A binder for this site has to satisfy two kinds of surface at once. The target, a SiaC family regulatory phosphoprotein domain-containing protein from Bacteroidota, offers a face where acidic and basic side chains lie close to exposed aromatic and polar ones. Charges on the binder must meet opposite charges, while its less polar side chains need something to pack against. The structures and the binding outcomes described here are all computed; none has been measured.

Target sequence: MNSIFLKGTSQYPDITLDKATGRFEFSGNSIPEDAKEFFSPLFEWLDEYIANPNQETVVYFKMSYYNTPSSKMFFHIFKKLELLKQKGNVVRVKWTYTEEDMDMRDAGHDFAENTTVPVELIVIPEED

Starting binder sequence, a minibinder of 70 residues: RDEARRFIFIFARQLARETGRSLRAVRRFAEQAAERFAERHGDGDDDDFDYLDDAFDEVADEVDREFLDR

On the target, helices supply most of the site. Asp103, Asp106 and Asp110 form an acidic stretch, Lys36, Lys72 and Lys79 bring positive charge, and Phe75 and Phe111 are greasy. A loop adds Tyr65, Tyr66 and Asn67, with Thr68 just beyond it. In the starting model, the binder's helix 1 covers much of this surface, and helix 3 lies over Lys72 and His76. Each trial below changes the reference, the best design so far.

The first trial is E18D, in helix 1. Glu18 hydrogen-bonds through its side chain to both the backbone and the side chain of the target's Thr68, and packs against that residue. The mutation is predicted to be harmful, and the reference stays. The model gives no dependable placement for Asp18, so its contacts cannot be read. Asp keeps the charge but is shorter, which may make Thr68 harder to reach.

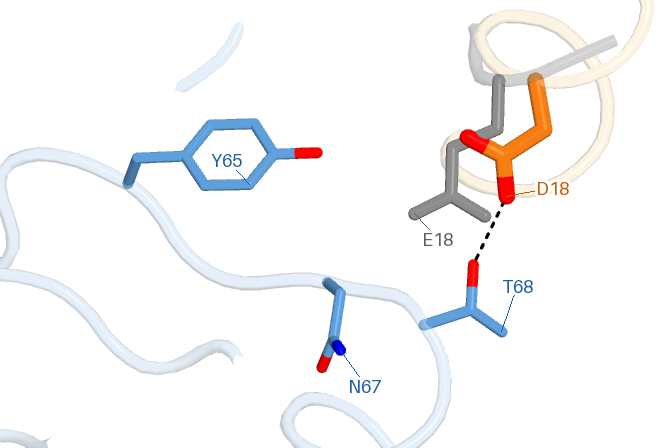
Close-up of E18D with the target's Tyr65, Asn67 and Thr68; the old side chain is gray, the new one orange and the target's residues blue. Throughout, dashed lines are the polar contacts of just the one model drawn; a bond that most other predictions lack is treated as absent in the text.

The next trial is R13Y, also in helix 1. Arg13 forms salt bridges with the target's Asp106 and Asp110 and packs on Asp106 and Ala107. The variant ranks worse, so the reference is kept. No reliable pose shows where Tyr13 goes, but a neutral ring cannot replace a positive charge facing two acids, a likely reason for the loss.

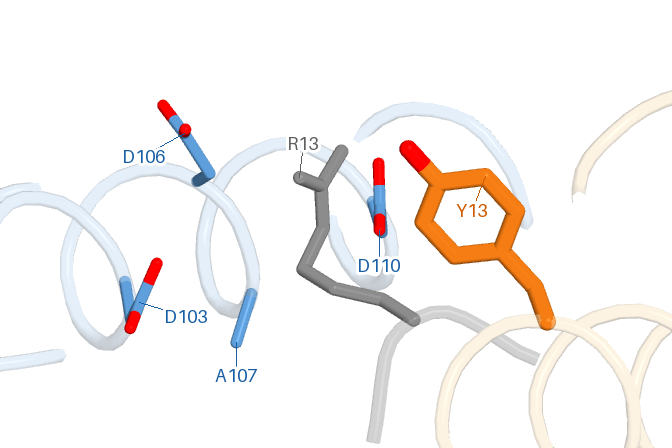
Close-up of R13Y, laid onto the earlier design's pose, with the target's Asp103, Asp106, Ala107 and Asp110.

R6K + D53T + F56W changes three positions together. Arg6, in helix 1, packs on the target's Asn114; in helix 3, Asp53 forms a salt bridge with Lys72 and Phe56 packs on Thr68. The combination comes out behind in the prediction and is set aside. Its interface is not modelled with confidence, and the three effects cannot be separated. One plausible contributor is D53T, which removes the negative charge opposite Lys72.

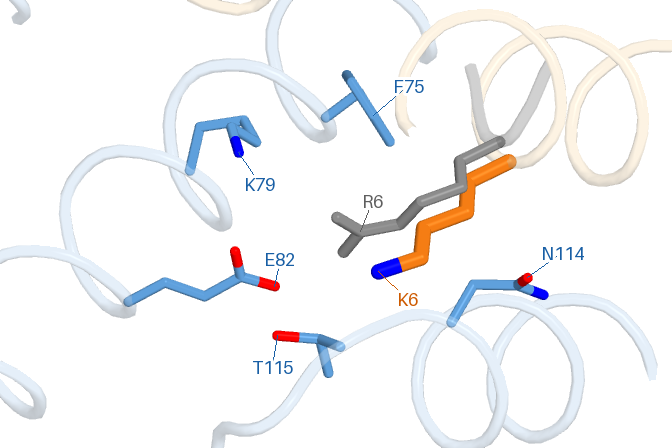
Close-up of R6K with the target's Phe75, Lys79, Glu82, Asn114 and Thr115.

D53G tests that helix 3 position alone. Asp53 still has its salt bridge with the target's Lys72 in the reference. Predicted binding is reduced, and the reference does not change. Although the new pose is too uncertain to interpret, Gly has no side chain with which to answer the lysine's charge, and that probably matters.

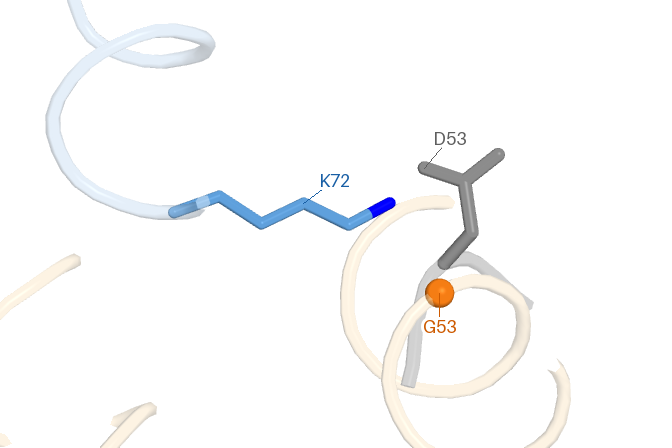
Close-up of D53G with the target's Lys72.

E3Y + R13K + R17A alters three charged residues of helix 1. Glu3 forms a salt bridge with the target's Lys79, Arg13 bridges Asp106 and Asp110, and Arg17 bridges Asp103 while packing on it and on Tyr65. The trio is predicted to be deleterious, leaving the reference in place. No trustworthy contacts are available for the new side chains. Two of the mutations, E3Y and R17A, remove charges that were paired, which may account for some of the loss, but the trial cannot divide the blame.

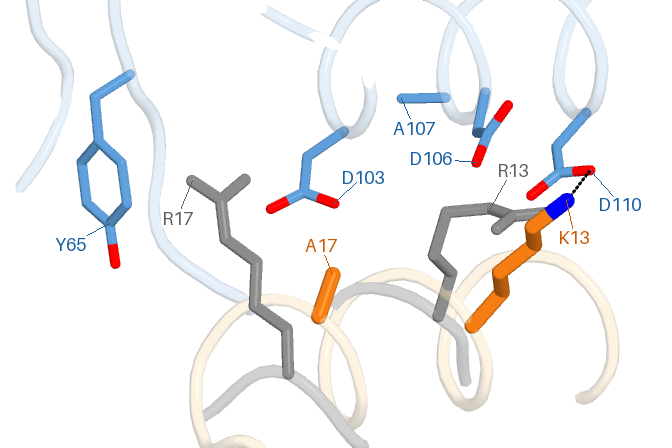
Close-up of R13K and R17A with the target's Tyr65, Asp103, Asp106, Ala107 and Asp110.

F11Y + R27A pairs a helix 1 mutation with one in helix 2. Phe11 packs on the target's Thr68, and Arg27 forms a salt bridge with Asp110. The pair ranks worse and is not carried forward. The model is again unsure of the binding arrangement. Losing Arg27's positive charge near an acid is a reasonable suspect, though the part played by the hydroxyl added at position 11 is unknown.

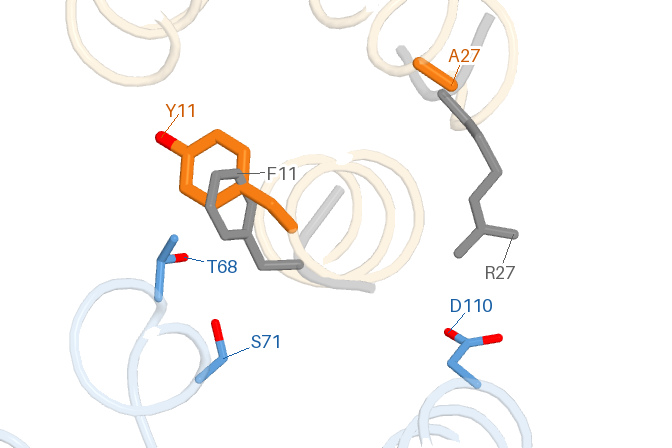
Close-up of F11Y and R27A with the target's Thr68, Ser71 and Asp110.

R1K + F7M + F49D reaches from the binder's first residue to helix 3. Arg1 has no steady contact with the target, Phe7 packs on Lys72 and Phe75, and Phe49 packs on Lys36, Phe43 and His76. This combination is predicted to be beneficial and becomes the reference. Met7 keeps both of Phe7's contacts, and Lys1 still has none. Asp49 gives up Lys36 and Phe43, holds on to His76, and gains a salt bridge with Lys79. That new charge pairing may help, but no trial isolates it from the other two mutations.

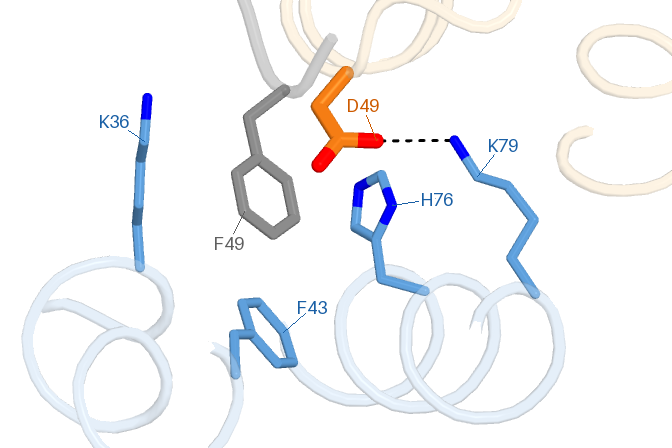
Close-up of F49D with the target's Lys36, Phe43, His76 and Lys79.

R13V returns to the arginine that bridges the target's Asp106 and Asp110 and packs on Asp106 and Ala107. Here the variant ranks far worse, and the reference stands. The position of Val13 is not predicted reliably. Like Tyr, Val is uncharged, so the likely cost is the same: acids left without their positive partner.

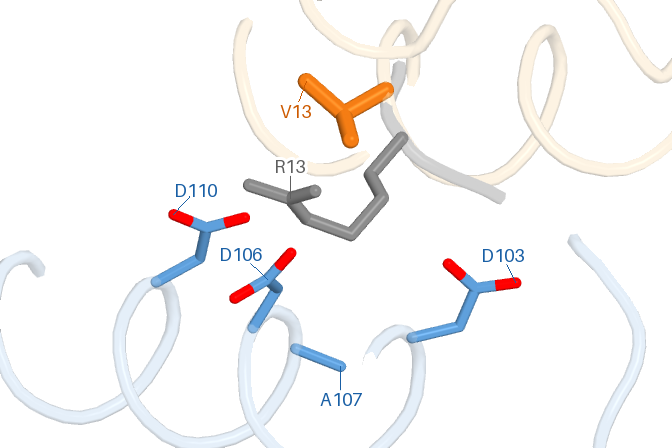
Close-up of R13V with the target's Asp103, Asp106, Ala107 and Asp110.

E18A revisits the glutamate whose side chain hydrogen-bonds to the backbone and side chain of the target's Thr68. The mutation is predicted to be harmful, so Glu18 remains. There is no firm pose to describe, but Ala has no polar group in its side chain and cannot make either hydrogen bond, which probably explains the result.

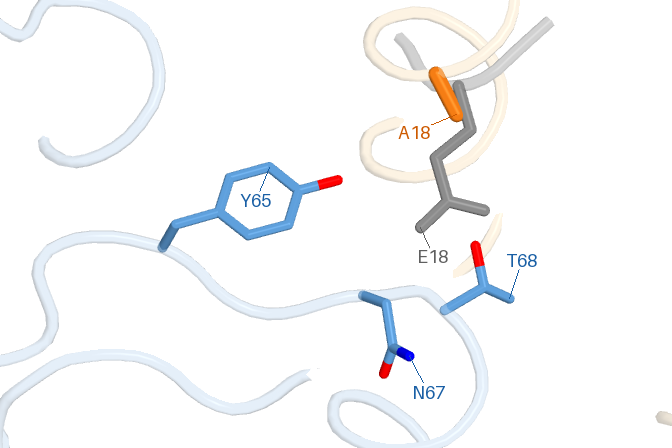
Close-up of E18A with the target's Tyr65, Asn67 and Thr68.

F11M changes the helix 1 residue that packs on the target's Thr68, this time by itself. It comes out far ahead in the prediction and is the new reference. Met11 still packs on Thr68; elsewhere, Asp53 now packs on Lys72 and Phe56 on Pro69. A flexible, unbranched side chain may fit here more easily than a rigid ring, though the direct contact is the same and does not by itself explain so large a gain.

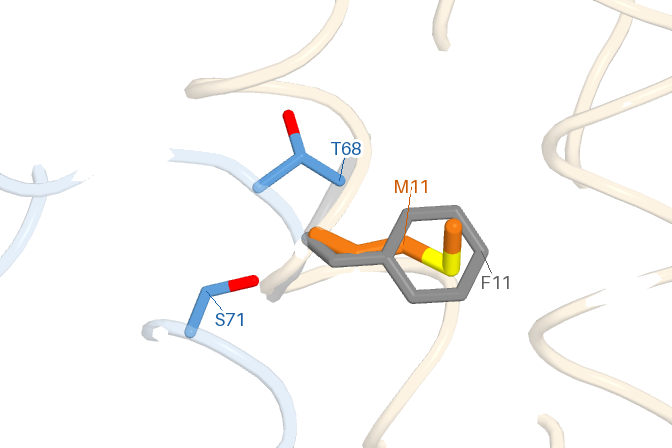
Close-up of F11M with the target's Thr68 and Ser71.

F9G removes a large aromatic side chain from helix 1, where Phe9 packs on the target's Asp110. Predicted binding is reduced, and the reference is retained. Gly9 makes only slight contact with Asp110 and Asn114. Other contacts shift too: Glu3 loses its salt bridge with Lys79, Arg6 its packing on Phe75 and Leu52 its packing on His76, while Asp57 gains a salt bridge with Lys72. The loss of bulk, perhaps along with the flexibility Gly brings to a helix, is the likely cause.

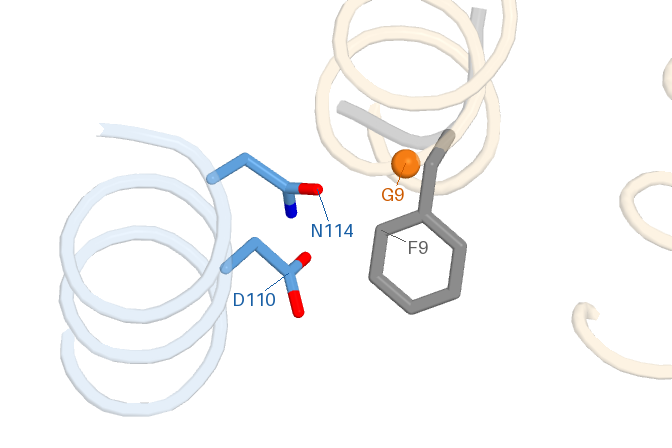
Close-up of F9G with the target's Asp110 and Asn114.

R17F + F56K swaps the character of two positions. Arg17 bridges the target's Asp103 and packs on it and on Tyr65; Phe56 packs on Thr68, Pro69 and Lys72. The double variant ranks far worse and is dropped. No confident interface emerges. Both mutations look poorly matched in charge, since Phe17 cannot pair with Asp103 and Lys56 would bring a positive charge near Lys72, but their shares cannot be told apart.

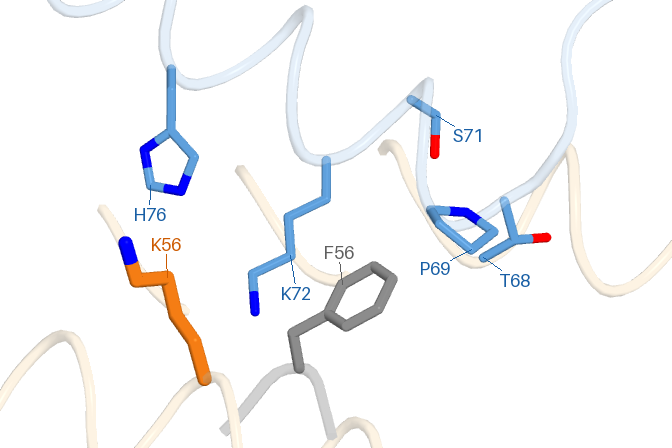
Close-up of F56K with the target's Thr68, Pro69, Ser71, Lys72 and His76.

E3H alters the start of helix 1, where Glu3 packs on the target's Lys79 and forms a salt bridge with it. The mutation is predicted to be helpful, and the design carrying it becomes the reference. His3 packs on both Phe75 and Lys79. Asp47 gains a hydrogen bond from its backbone to Lys79, and Asp57 a salt bridge with Lys72, whereas Arg6 loses its hydrogen bond to the backbone of Asn114. The aromatic ring's contact with Phe75 may compensate for the lost salt bridge.

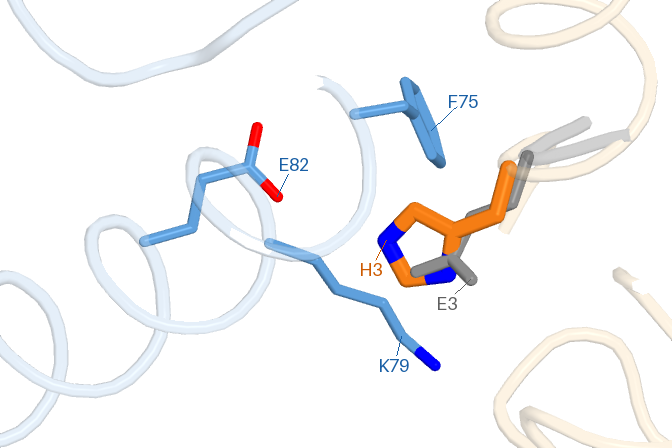
Close-up of E3H with the target's Phe75, Lys79 and Glu82.

D57I acts on helix 3, where Asp57 now forms a salt bridge with the target's Lys72. Its predicted effect is strongly deleterious, and the reference holds. Ile57 has no steady contact with the target. Glu18 also loses its packing on Thr68, Asp47 its backbone hydrogen bond to Lys79 and Asp49 its packing on His76, although Met7 gains Lys72 and Gln14 gains Asn67. An uncharged side chain cannot pair with the lysine, which probably contributes.

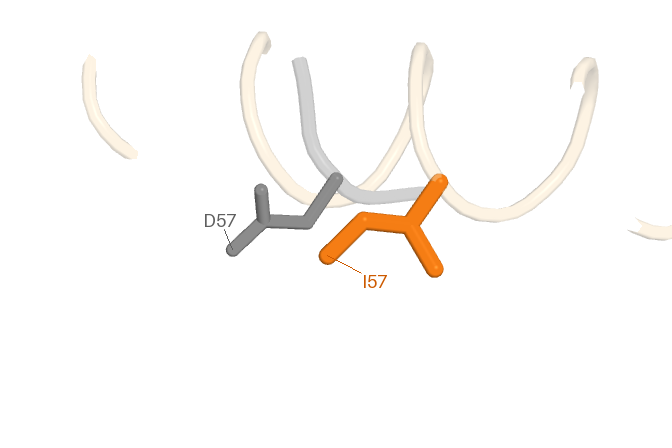
Close-up of D57I, with the old binder laid onto the new pose; no target residue is close enough to be drawn.

R6K + L52I makes two conservative replacements. Arg6 packs on the target's Phe75 and Asn114 and forms a salt bridge with Glu82; Leu52, in helix 3, packs on His76 and Lys79. The pair comes out behind in the prediction, and neither mutation is kept. Lys6 retains the packing but not the salt bridge, and Ile52 retains Lys79 but not His76. Asp53 also loses its salt bridge with Lys72, while Met7 gains packing there. These lost contacts fit the result, without showing which mutation matters more.

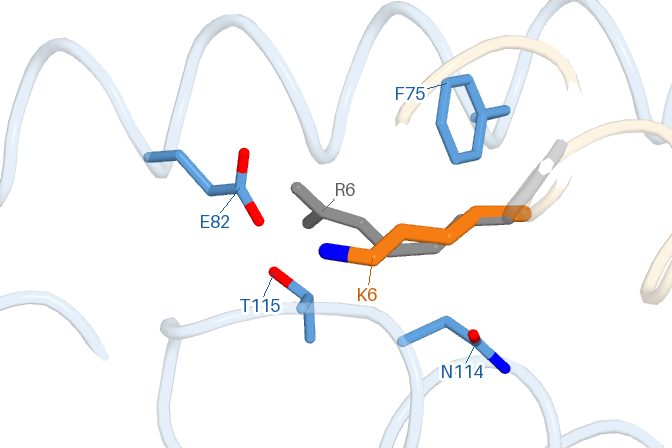
Close-up of R6K with the target's Phe75, Glu82, Asn114 and Thr115.

I10M replaces a helix 1 residue that packs on the target's Phe75, Asp110 and Phe111. The variant ranks worse, and Ile10 stays. Met10 keeps all three contacts and adds Asn114. Arg6 gains a hydrogen bond to the backbone of Asn114 but no longer packs on Phe75, and Glu18 loses its packing on Asn67. Such a mixed set of changes does not clearly explain the outcome.

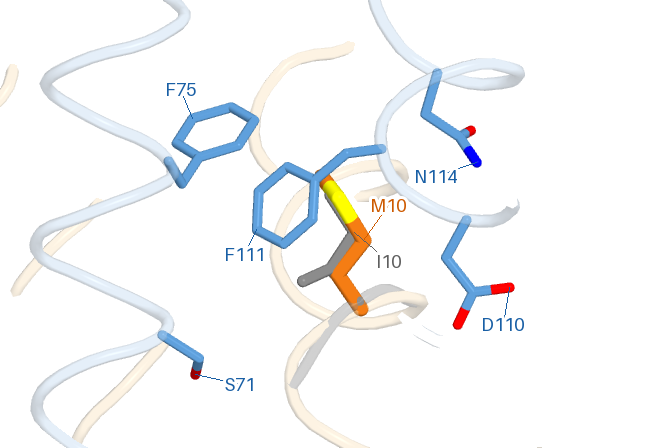
Close-up of I10M with the target's Ser71, Phe75, Asp110, Phe111 and Asn114.

A34G + G42A exchanges small residues away from the interface: Ala34 in helix 2 and Gly42 in a loop, neither in steady contact with the target. Together they are predicted to be beneficial, and they enter the reference. Gly34 and Ala42 make no steady contact either. Gln14 gains packing on Asn67 and Asp47 a salt bridge with Lys79, while Asp57 loses its salt bridge with Lys72. How two distant mutations produce the gain is not evident from the contacts.

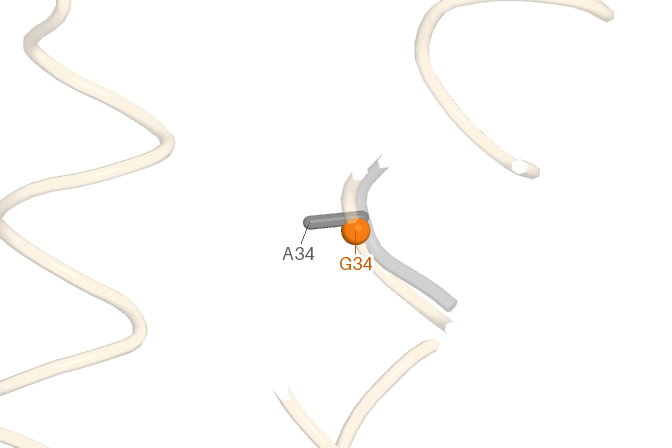
Close-up of A34G; no target residue is close enough to be drawn.

Q14A + E18D + D48S combines two helix 1 mutations with one in a loop. Gln14's side chain hydrogen-bonds to the backbone of the target's Tyr66, and the residue packs on Tyr66, Asn67 and Thr68. Glu18 hydrogen-bonds to the backbone and side chain of Thr68 and packs on Asn67 and Thr68; Asp48 has no steady contact. The trio is predicted to be harmful, and the reference survives. Ala14 packs only on Thr68, to which its backbone hydrogen-bonds. Asp18 keeps its hydrogen bonds to Thr68 and adds one to Tyr65, but no longer packs on Thr68. Ser48 makes marginal contact with Lys79. Losing Gln14's polar side chain may be part of the cost, though the trial does not isolate it.

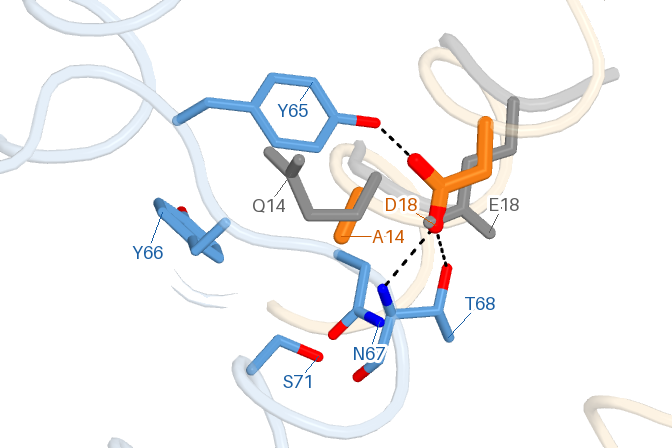
Close-up of Q14A and E18D with the target's Tyr65, Tyr66, Asn67, Thr68 and Ser71.

The best design overall is therefore the one that gained A34G + G42A. It also carries R1K, F7M, F49D, F11M and E3H, and it ranks far better than the starting binder, with an interface modelled confidently.

Final binder sequence: KDHARRMIFIMARQLARETGRSLRAVRRFAEQAGERFAERHADGDDDDDDYLDDAFDEVADEVDREFLDR

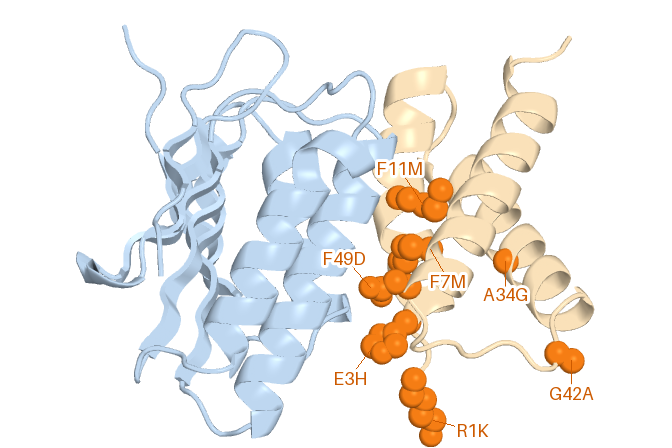
The whole final complex, with the target in pale blue, the binder in pale orange and the side chains that differ from the start as orange spheres.

What this target wants, according to the predictions, is a helix 1 that matches its charges and still packs closely. Facing the acidic stretch, position 13 favors arginine: neutral Tyr and Val both rank worse, and Lys does so only in a combination, so its own effect is unknown. Arg17 and Arg27 appear to serve the same need at Asp103 and Asp110, but they were changed only alongside other residues. Position 18 favors glutamate for Thr68, since Ala and Asp each rank worse alone. Asp can still hydrogen-bond there in one model, so reach may not be the whole story.

Among the packing positions, 9 favors a bulky Phe over Gly, 10 favors Ile over Met, and 11 favors Met over Phe. Similar greasy side chains are thus not interchangeable. His at position 3 ranks better than Glu, even at the cost of a salt bridge.

On helix 3, the lysines favor acidic partners. Asp53 ranks better than Gly, and Asp57 far better than Ile, although Asp57's salt bridge is absent from the final model. Asp49 belongs to a helpful combination, so its own value is likely but unproven. Phe56 and Leu52 supply packing in the final model, with their replacements tested only in groups.

The predictions therefore advise against removing charges that face opposite charges, placing positive groups near the lysines, or stripping bulk from helix 1. They also suggest that residues far from the interface deserve testing, even when the contacts cannot say why they matter.